The target is an HP0268 family nuclease from Campylobacter, or possibly one domain of it, and the binder is a nanobody.

Target sequence: MKFKLAKQTLNSKPKEVTIEEVIKILEEKKVIFLDHSNSSEDITKLVEKLNNFKVYVNTVKYGLVEDEFIYEVHIL

Starting nanobody: QVKLQQSGGGLVQPGGSLRLSCAASESIFGFNIMGWYRQAPGNQRELVATIDSGGGTWYADSVKGRFTISRDNAKNTVYLQMNNLEPGDTAVYYCNLLVFSRGRPVEKYWGQGTQVTVSS

Structure prediction before any mutation:
Amino acid sequence: MKFKLAKQTLNSKPKEVTIEEVIKILEEKKVIFLDHSNSSEDITKLVEKLNNFKVYVNTVKYGLVEDEFIYEVHIL
Amino acid sequence: QVKLQQSGGGLVQPGGSLRLSCAASESIFGFNIMGWYRQAPGNQRELVATIDSGGGTWYADSVKGRFTISRDNAKNTVYLQMNNLEPGDTAVYYCNLLVFSRGRPVEKYWGQGTQVTVSS
């Protein structure tokens, strides 16, 4: 199962990482930013895997178009 | 507290159809994901289909082309239309709601479950 990280620049492709890498980043940094193109299944399964944490998910808009957002995921 | 009330389900012969419903007790604002899981005896629960508040859908490969998830936001209800049912679809089906609110942890809600049995 792969996740797409938020883009570094407008012209880059989202970097793909495994769910294990996402969890490792969250455990270490407490926050990760994911691209809008991650599906509802991706987000659902991530939340399911993080069942031992308090999980926060926000959509952070950076424009007016519907797909101009990223997911901010953090844990406590 | 949101409550999810499931309806539908039952016994059907192979090749038959059923429609499951799951109604939320109140309106859900903001980004949210509704979905269906199923669990057969002796198996782990599996995600079957999801639909987000923007209408994006996902289906497990085992049901793709046979099942359709939809939602009616005015009724706060998600549906699972199940066509061409097979004995392997026999399970308890659970609806699920994830609500994402700024500054609050993800809220998780589960329906009570409904039995679907596909048998001759």

The site spans a helical face (Ser40 to Glu48), neighbouring strands (Val55 to Thr59, Phe69 and Tyr71) and Glu66 in a loop. Numbering is sequential along each chain, not by an antibody scheme. All structures and binding effects here are computed rather than measured.

## Round 1: T50V and F100W

Do T50V and F100W improve recognition of the target?

Prediction: No, recognition worsens greatly. In the starting design, CDR2's Thr50 hydrogen-bonds to target Ser40, and CDR3's Phe100 rests on target Ile43 and Val57. Valine lacks the hydroxyl and tryptophan needs more room, but no reliable complex emerges to show which matters.

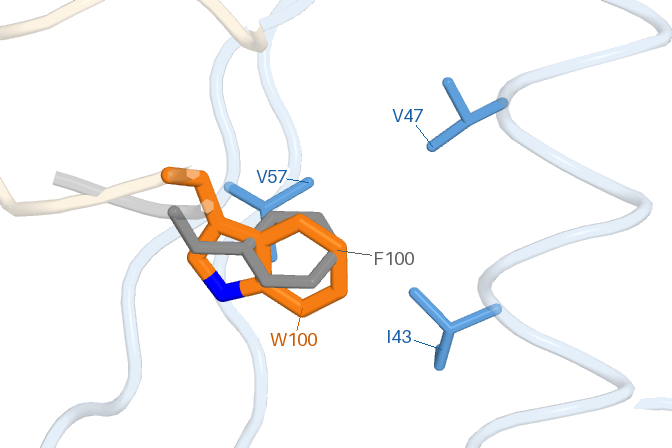
F100W beside target Ile43, Val47 and Val57, with the old side chain gray, the new one orange and target residues blue. In every panel, a dashed line is a polar contact in that particular model; only those that persist from model to model count as bonds in the text.

## Round 2: G54L

Suppose G54L were present. Would the nanobody become a poorer binder?

Prediction: No, a better one. Gly54 in CDR2 has no lasting contact, whereas leucine reaches target Phe69, probably burying greasy surface. Binder Arg102 and Val106 also gain contacts with target Asn58 and Tyr56, respectively. This becomes the running best.

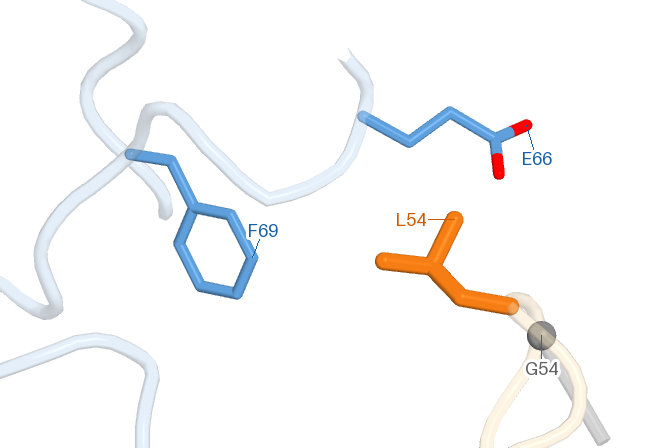
G54L with target Glu66 and Phe69.

## Round 3: R102F and V106S

What consequence do R102F and V106S in CDR3 have for binding?

Prediction: Binding becomes weaker. Phenylalanine only grazes target Asn58, where arginine packed. Serine keeps the backbone hydrogen bond to target Val55 but gives up valine's packing against Val47, Val55, Tyr56 and Val57, a patch likely to prefer a nonpolar partner. Either change could be responsible.

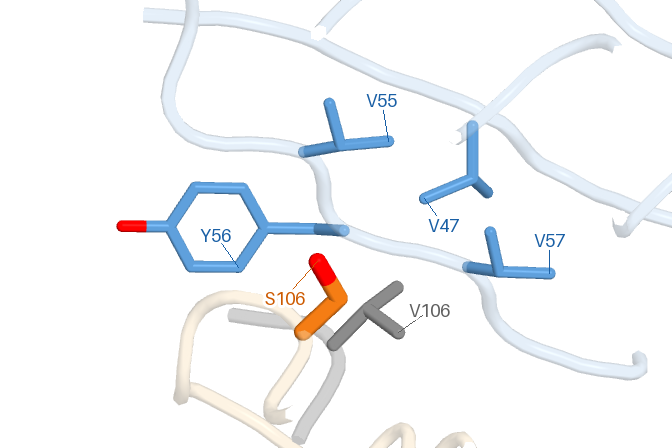
V106S with target Val47, Val55, Tyr56 and Val57.

## Round 4: V99I and G103Y

Do V99I and G103Y in CDR3 improve recognition?

Prediction: Yes, recognition improves. Position 99 stays out of steady contact, and 103 still only skims target Tyr56. Binder Ser101 gains a backbone hydrogen bond to target Val57, so the effect may come through loop shape. Both changes enter the running best.

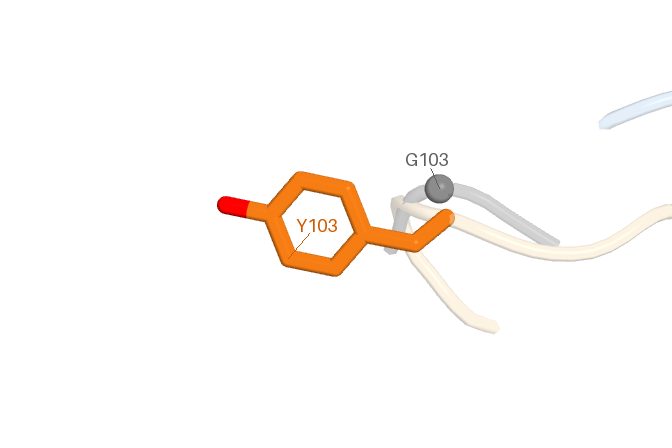
G103Y, with no target residue near enough to draw.

## Round 5: K108M

Suppose CDR3 carried K108M. Would this be a poorer binder?

Prediction: Yes, a poorer one. Lysine brushes target Val47, and methionine brushes Val47 and Glu48, which explains little. Losing a positive charge near that glutamate may be the cost.

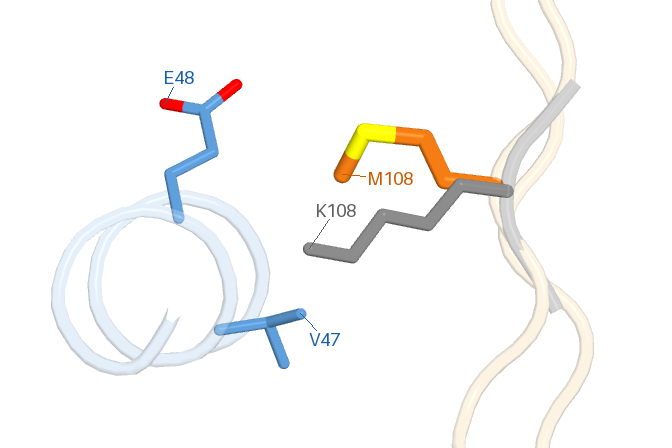
K108M with target Val47 and Glu48.

## Round 6: I33V and L54F

What do I33V and L54F do to binding?

Prediction: Binding becomes much weaker. In CDR1, Ile33 lies against target Ser40 and Ile43, while the shorter valine reaches only Ser40. Phenylalanine at 54 keeps leucine's contact with target Phe69. A gap over Ile43 is a plausible cause, though the ring may also fit poorly.

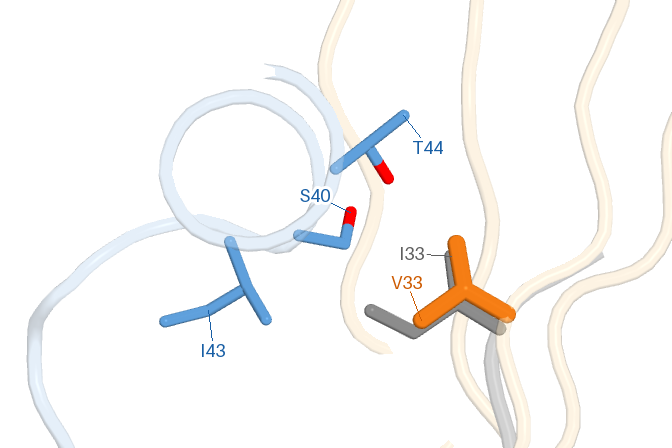
I33V with target Ser40, Ile43 and Thr44.

## Round 7: N32S and R104K

Do N32S in CDR1 and R104K in CDR3 confer improved recognition?

Prediction: Yes, recognition improves. Neither residue at 32 holds a contact, and lysine, like arginine, just skims target Tyr56. Binder Leu54 gains target Glu66 while framework Leu47 loses target Lys45, leaving no clear explanation. The running best takes both changes.

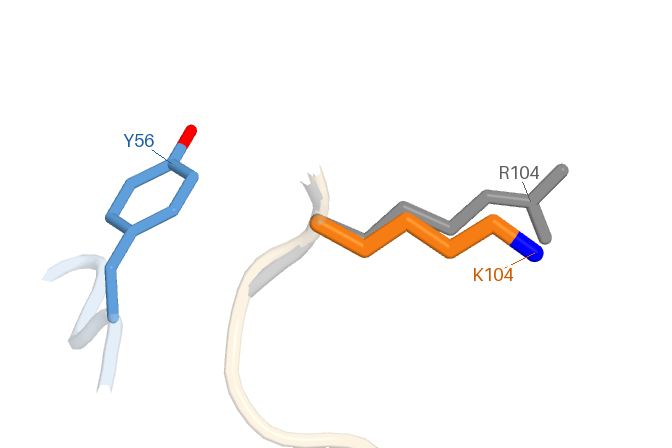
R104K with target Tyr56.

## Round 8: D52N and L54A

Suppose CDR2 carried D52N and L54A. Would binding suffer?

Prediction: Yes, it would. Asp52 lightly touches target Ser40, and asparagine adds only a faint contact with Tyr71. Alanine is too short to keep leucine's packing on target Glu66 and Phe69, the likelier cause, although the lost charge at 52 could contribute.

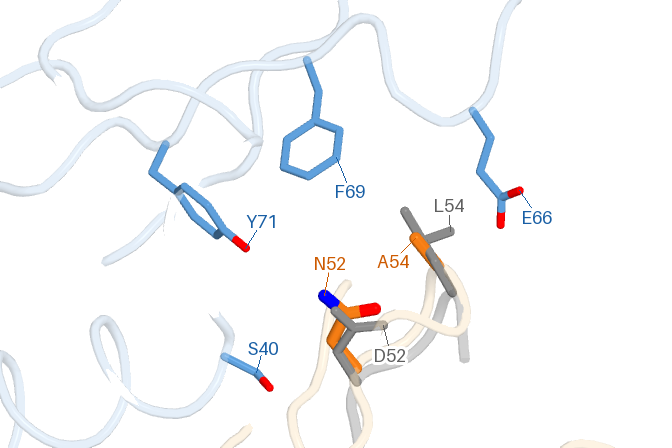
L54A and D52N with target Ser40, Glu66, Phe69 and Tyr71.

## Round 9: Y103G

What consequence does Y103G have for binding?

Prediction: Essentially none. Both residues merely graze target Tyr56, and binder Ser101 loses its backbone bond to target Val57 without evident cost. Neither the ring nor that bond seems essential, so V99I may have mattered more in round 4. The running best keeps Tyr103.

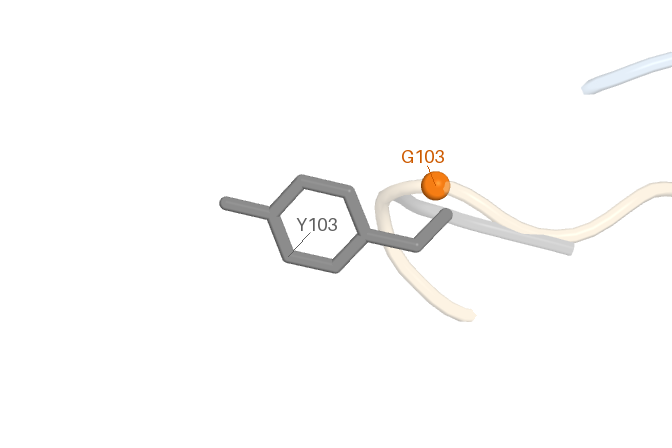
Y103G, with no target residue within drawing range.

## Round 10: F31L and G56V

Do F31L and G56V improve recognition?

Prediction: No, it worsens sharply. Phe31 in CDR1 spans target Thr59, Phe69 and Tyr71, but leucine holds only Tyr71. Position 56 in CDR2 stays at the fringe of target Ser40. The patch probably favors a broad ring, though replacing glycine could also strain CDR2.

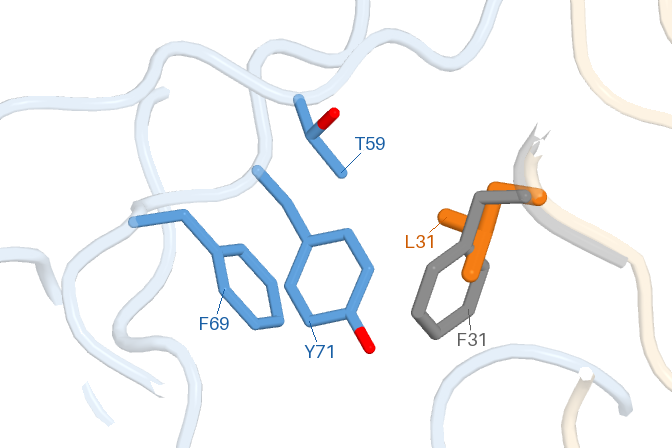
F31L with target Thr59, Phe69 and Tyr71.

## Round 11: F31Y and L54Y

Suppose F31Y and L54Y were present. Would this be a poorer binder?

Prediction: Yes, a far poorer one. Tyr31 keeps target Thr59 and Tyr71, even hydrogen-bonding to the latter, but loses Phe69. Tyr54 retains leucine's partners, target Glu66 and Phe69. Two larger, more polar side chains may crowd this corner.

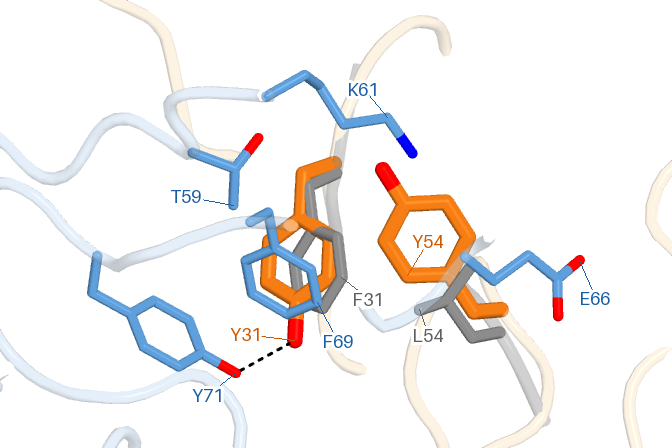
F31Y and L54Y with target Thr59, Lys61, Glu66, Phe69 and Tyr71.

## Round 12: F100H

What does F100H do to binding?

Prediction: Binding becomes much weaker. Histidine keeps target Val57 but loses Ile43, and binder Leu54 and Val106 each shed a contact. A smaller, polar ring seems ill suited to these two greasy residues. As a lone change, this shows how much the prediction depends on Phe100.

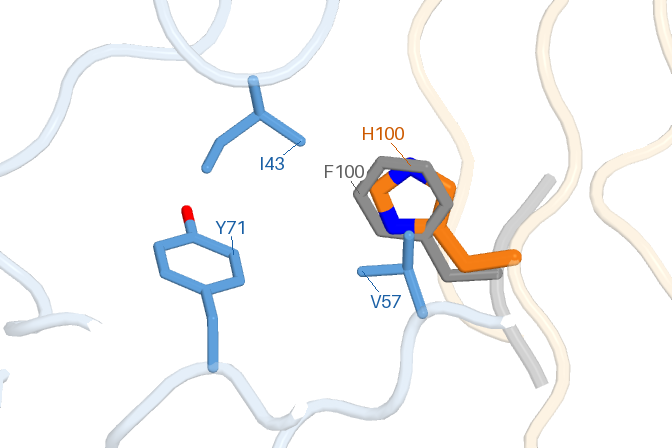
F100H with target Ile43, Val57 and Tyr71.

## Round 13: F100M and P105F

Do F100M and P105F confer improved recognition?

Prediction: No, recognition is far worse. Methionine still meets target Ile43 and Val57, and Phe105 extends proline's contact with target Tyr56 to Lys54, Val55 and Leu76. Yet binder Ser101, Arg102 and Val106 all lose interactions. Removing the rigid proline or the flat ring at 100 may unsettle CDR3.

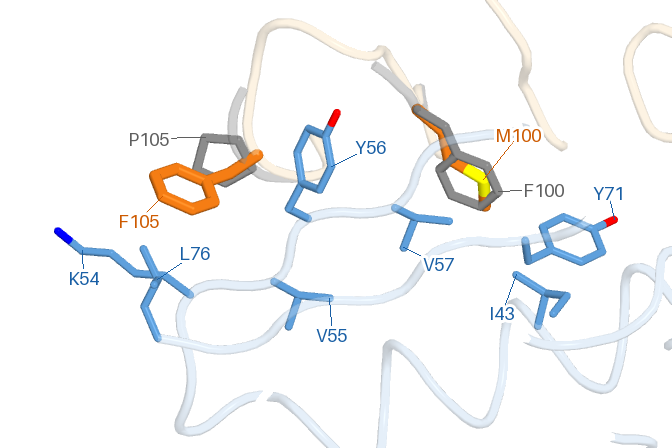
P105F and F100M with target Ile43, Lys54, Val55, Tyr56, Val57 and Leu76.

## Round 14: L54G and Y103G

Suppose L54G and Y103G were present. Would binding be poorer?

Prediction: Yes, it would. Gly54 loses target Phe69 and scarcely reaches Glu66, while position 103 remains marginal at target Tyr56. Since Y103G alone made little difference, the missing leucine is the likely cause, in agreement with round 2.

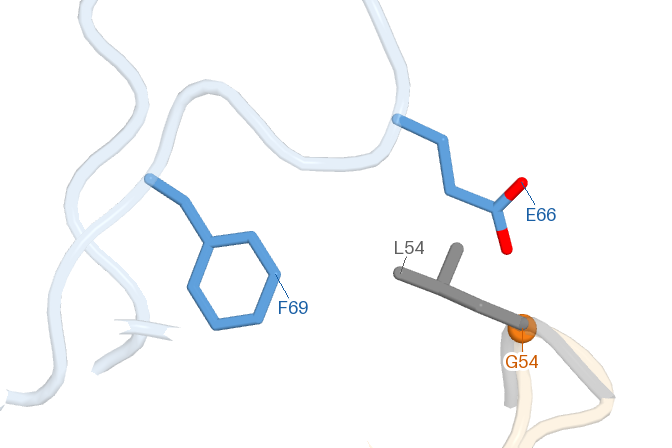
L54G with target Glu66 and Phe69.

## Round 15: T50I

What consequence does T50I have for binding?

Prediction: It stays about the same. Isoleucine trades threonine's hydrogen bond to target Ser40 for packing on Ser40 and Glu41. Binder Asp52 takes over bonding to Ser40, perhaps compensating. Binder Ile33 also loses target Ile43, so that loss alone may not explain round 6. The running best keeps Thr50.

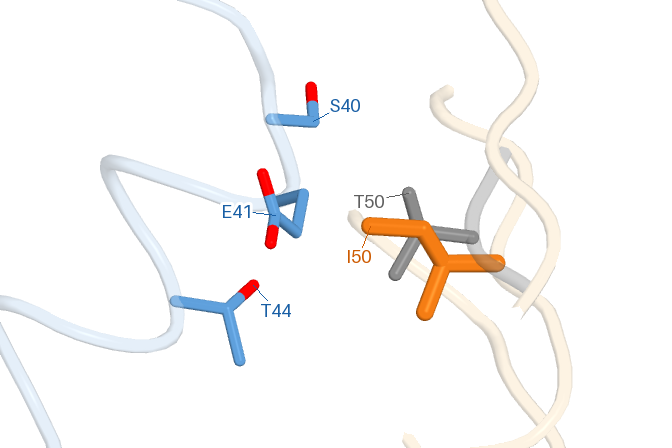
T50I with target Ser40, Glu41 and Thr44.

## Round 16: F100Y and R102E

Do F100Y and R102E improve recognition?

Prediction: No, it worsens greatly, and the model finds no trustworthy arrangement. Tyrosine adds a hydroxyl to the ring that sat on target Ile43 and Val57, while glutamate reverses the charge beside target Asn58. Either could be disruptive.

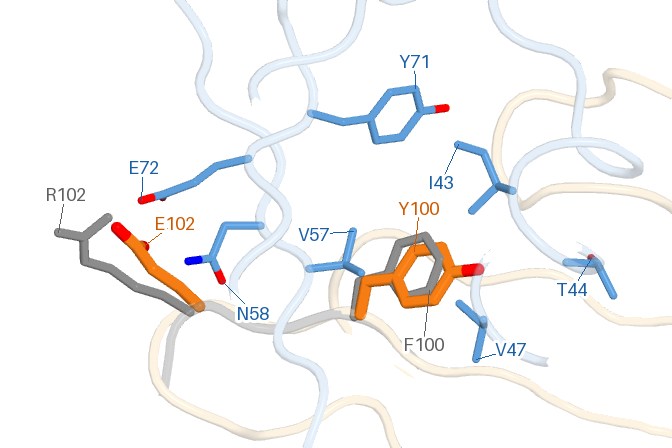
F100Y and R102E with target Ile43, Val57, Asn58, Tyr71 and Glu72.

## Round 17: L54G and F100W

Suppose L54G and F100W were present. Would this be a poorer binder?

Prediction: Yes, much poorer. Glycine gives up target Glu66 and Phe69. Tryptophan still covers target Ile43 and Val57, but binder Phe31, Ser101 and Arg102 lose their interactions with target Thr59, Val57 and Asn58. The drop exceeds that of round 14, suggesting the larger ring displaces its neighbours.

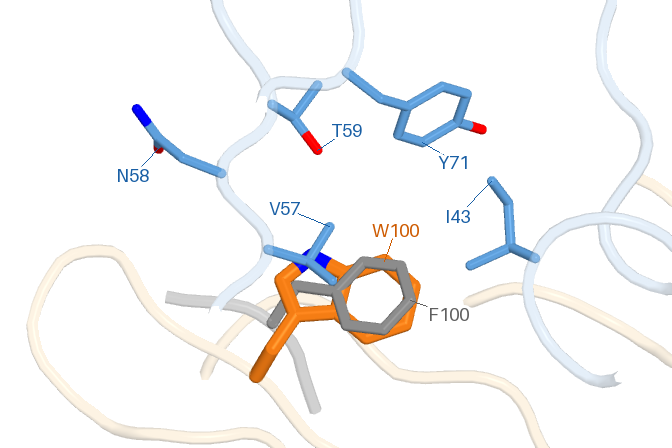
F100W with target Ile43, Val57, Asn58, Thr59 and Tyr71.

## What the target favors

The best design overall comes from round 7 and carries N32S, G54L, V99I, G103Y and R104K. It is predicted to bind far better than the start, with a confidently modelled interface.

Final nanobody: QVKLQQSGGGLVQPGGSLRLSCAASESIFGFSIMGWYRQAPGNQRELVATIDSLGGTWYADSVKGRFTISRDNAKNTVYLQMNNLEPGDTAVYYCNLLIFSRYKPVEKYWGQGTQVTVSS

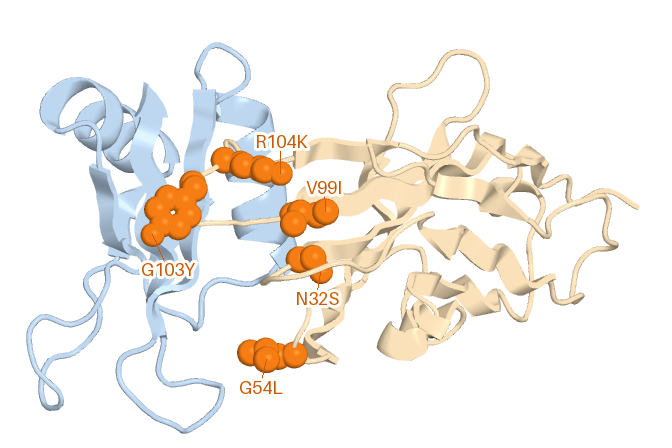
The whole final complex, with the target pale blue, the binder pale orange and side chains that differ from the start as orange spheres.

The predictions favor nonpolar side chains of closely matched size. Binder Phe100 on target Ile43 and Val57 has the strongest support, since every design replacing it fares far worse. Leu54 on target Glu66 and Phe69 is the clearest gain. Paired changes give less direct support to Phe31 over target Thr59, Phe69 and Tyr71, to Ile33 against the helix, and to Pro105 and Val106 along the strand, where the backbone bonds to target Val55.

Binder Tyr37, Leu47, Trp58 and Leu98 also meet the helix but are untested. Lysine is preferred to methionine at 108, while position 50 accepts threonine or isoleucine and 103 accepts tyrosine or glycine.

The predictions argue against polar or bulkier rings at 100, against shrinking Leu54, and, less certainly, against aromatic rings at 54. An extra hydrogen bond or a wider contact is no assurance of better predicted binding when neighbouring residues lose their hold.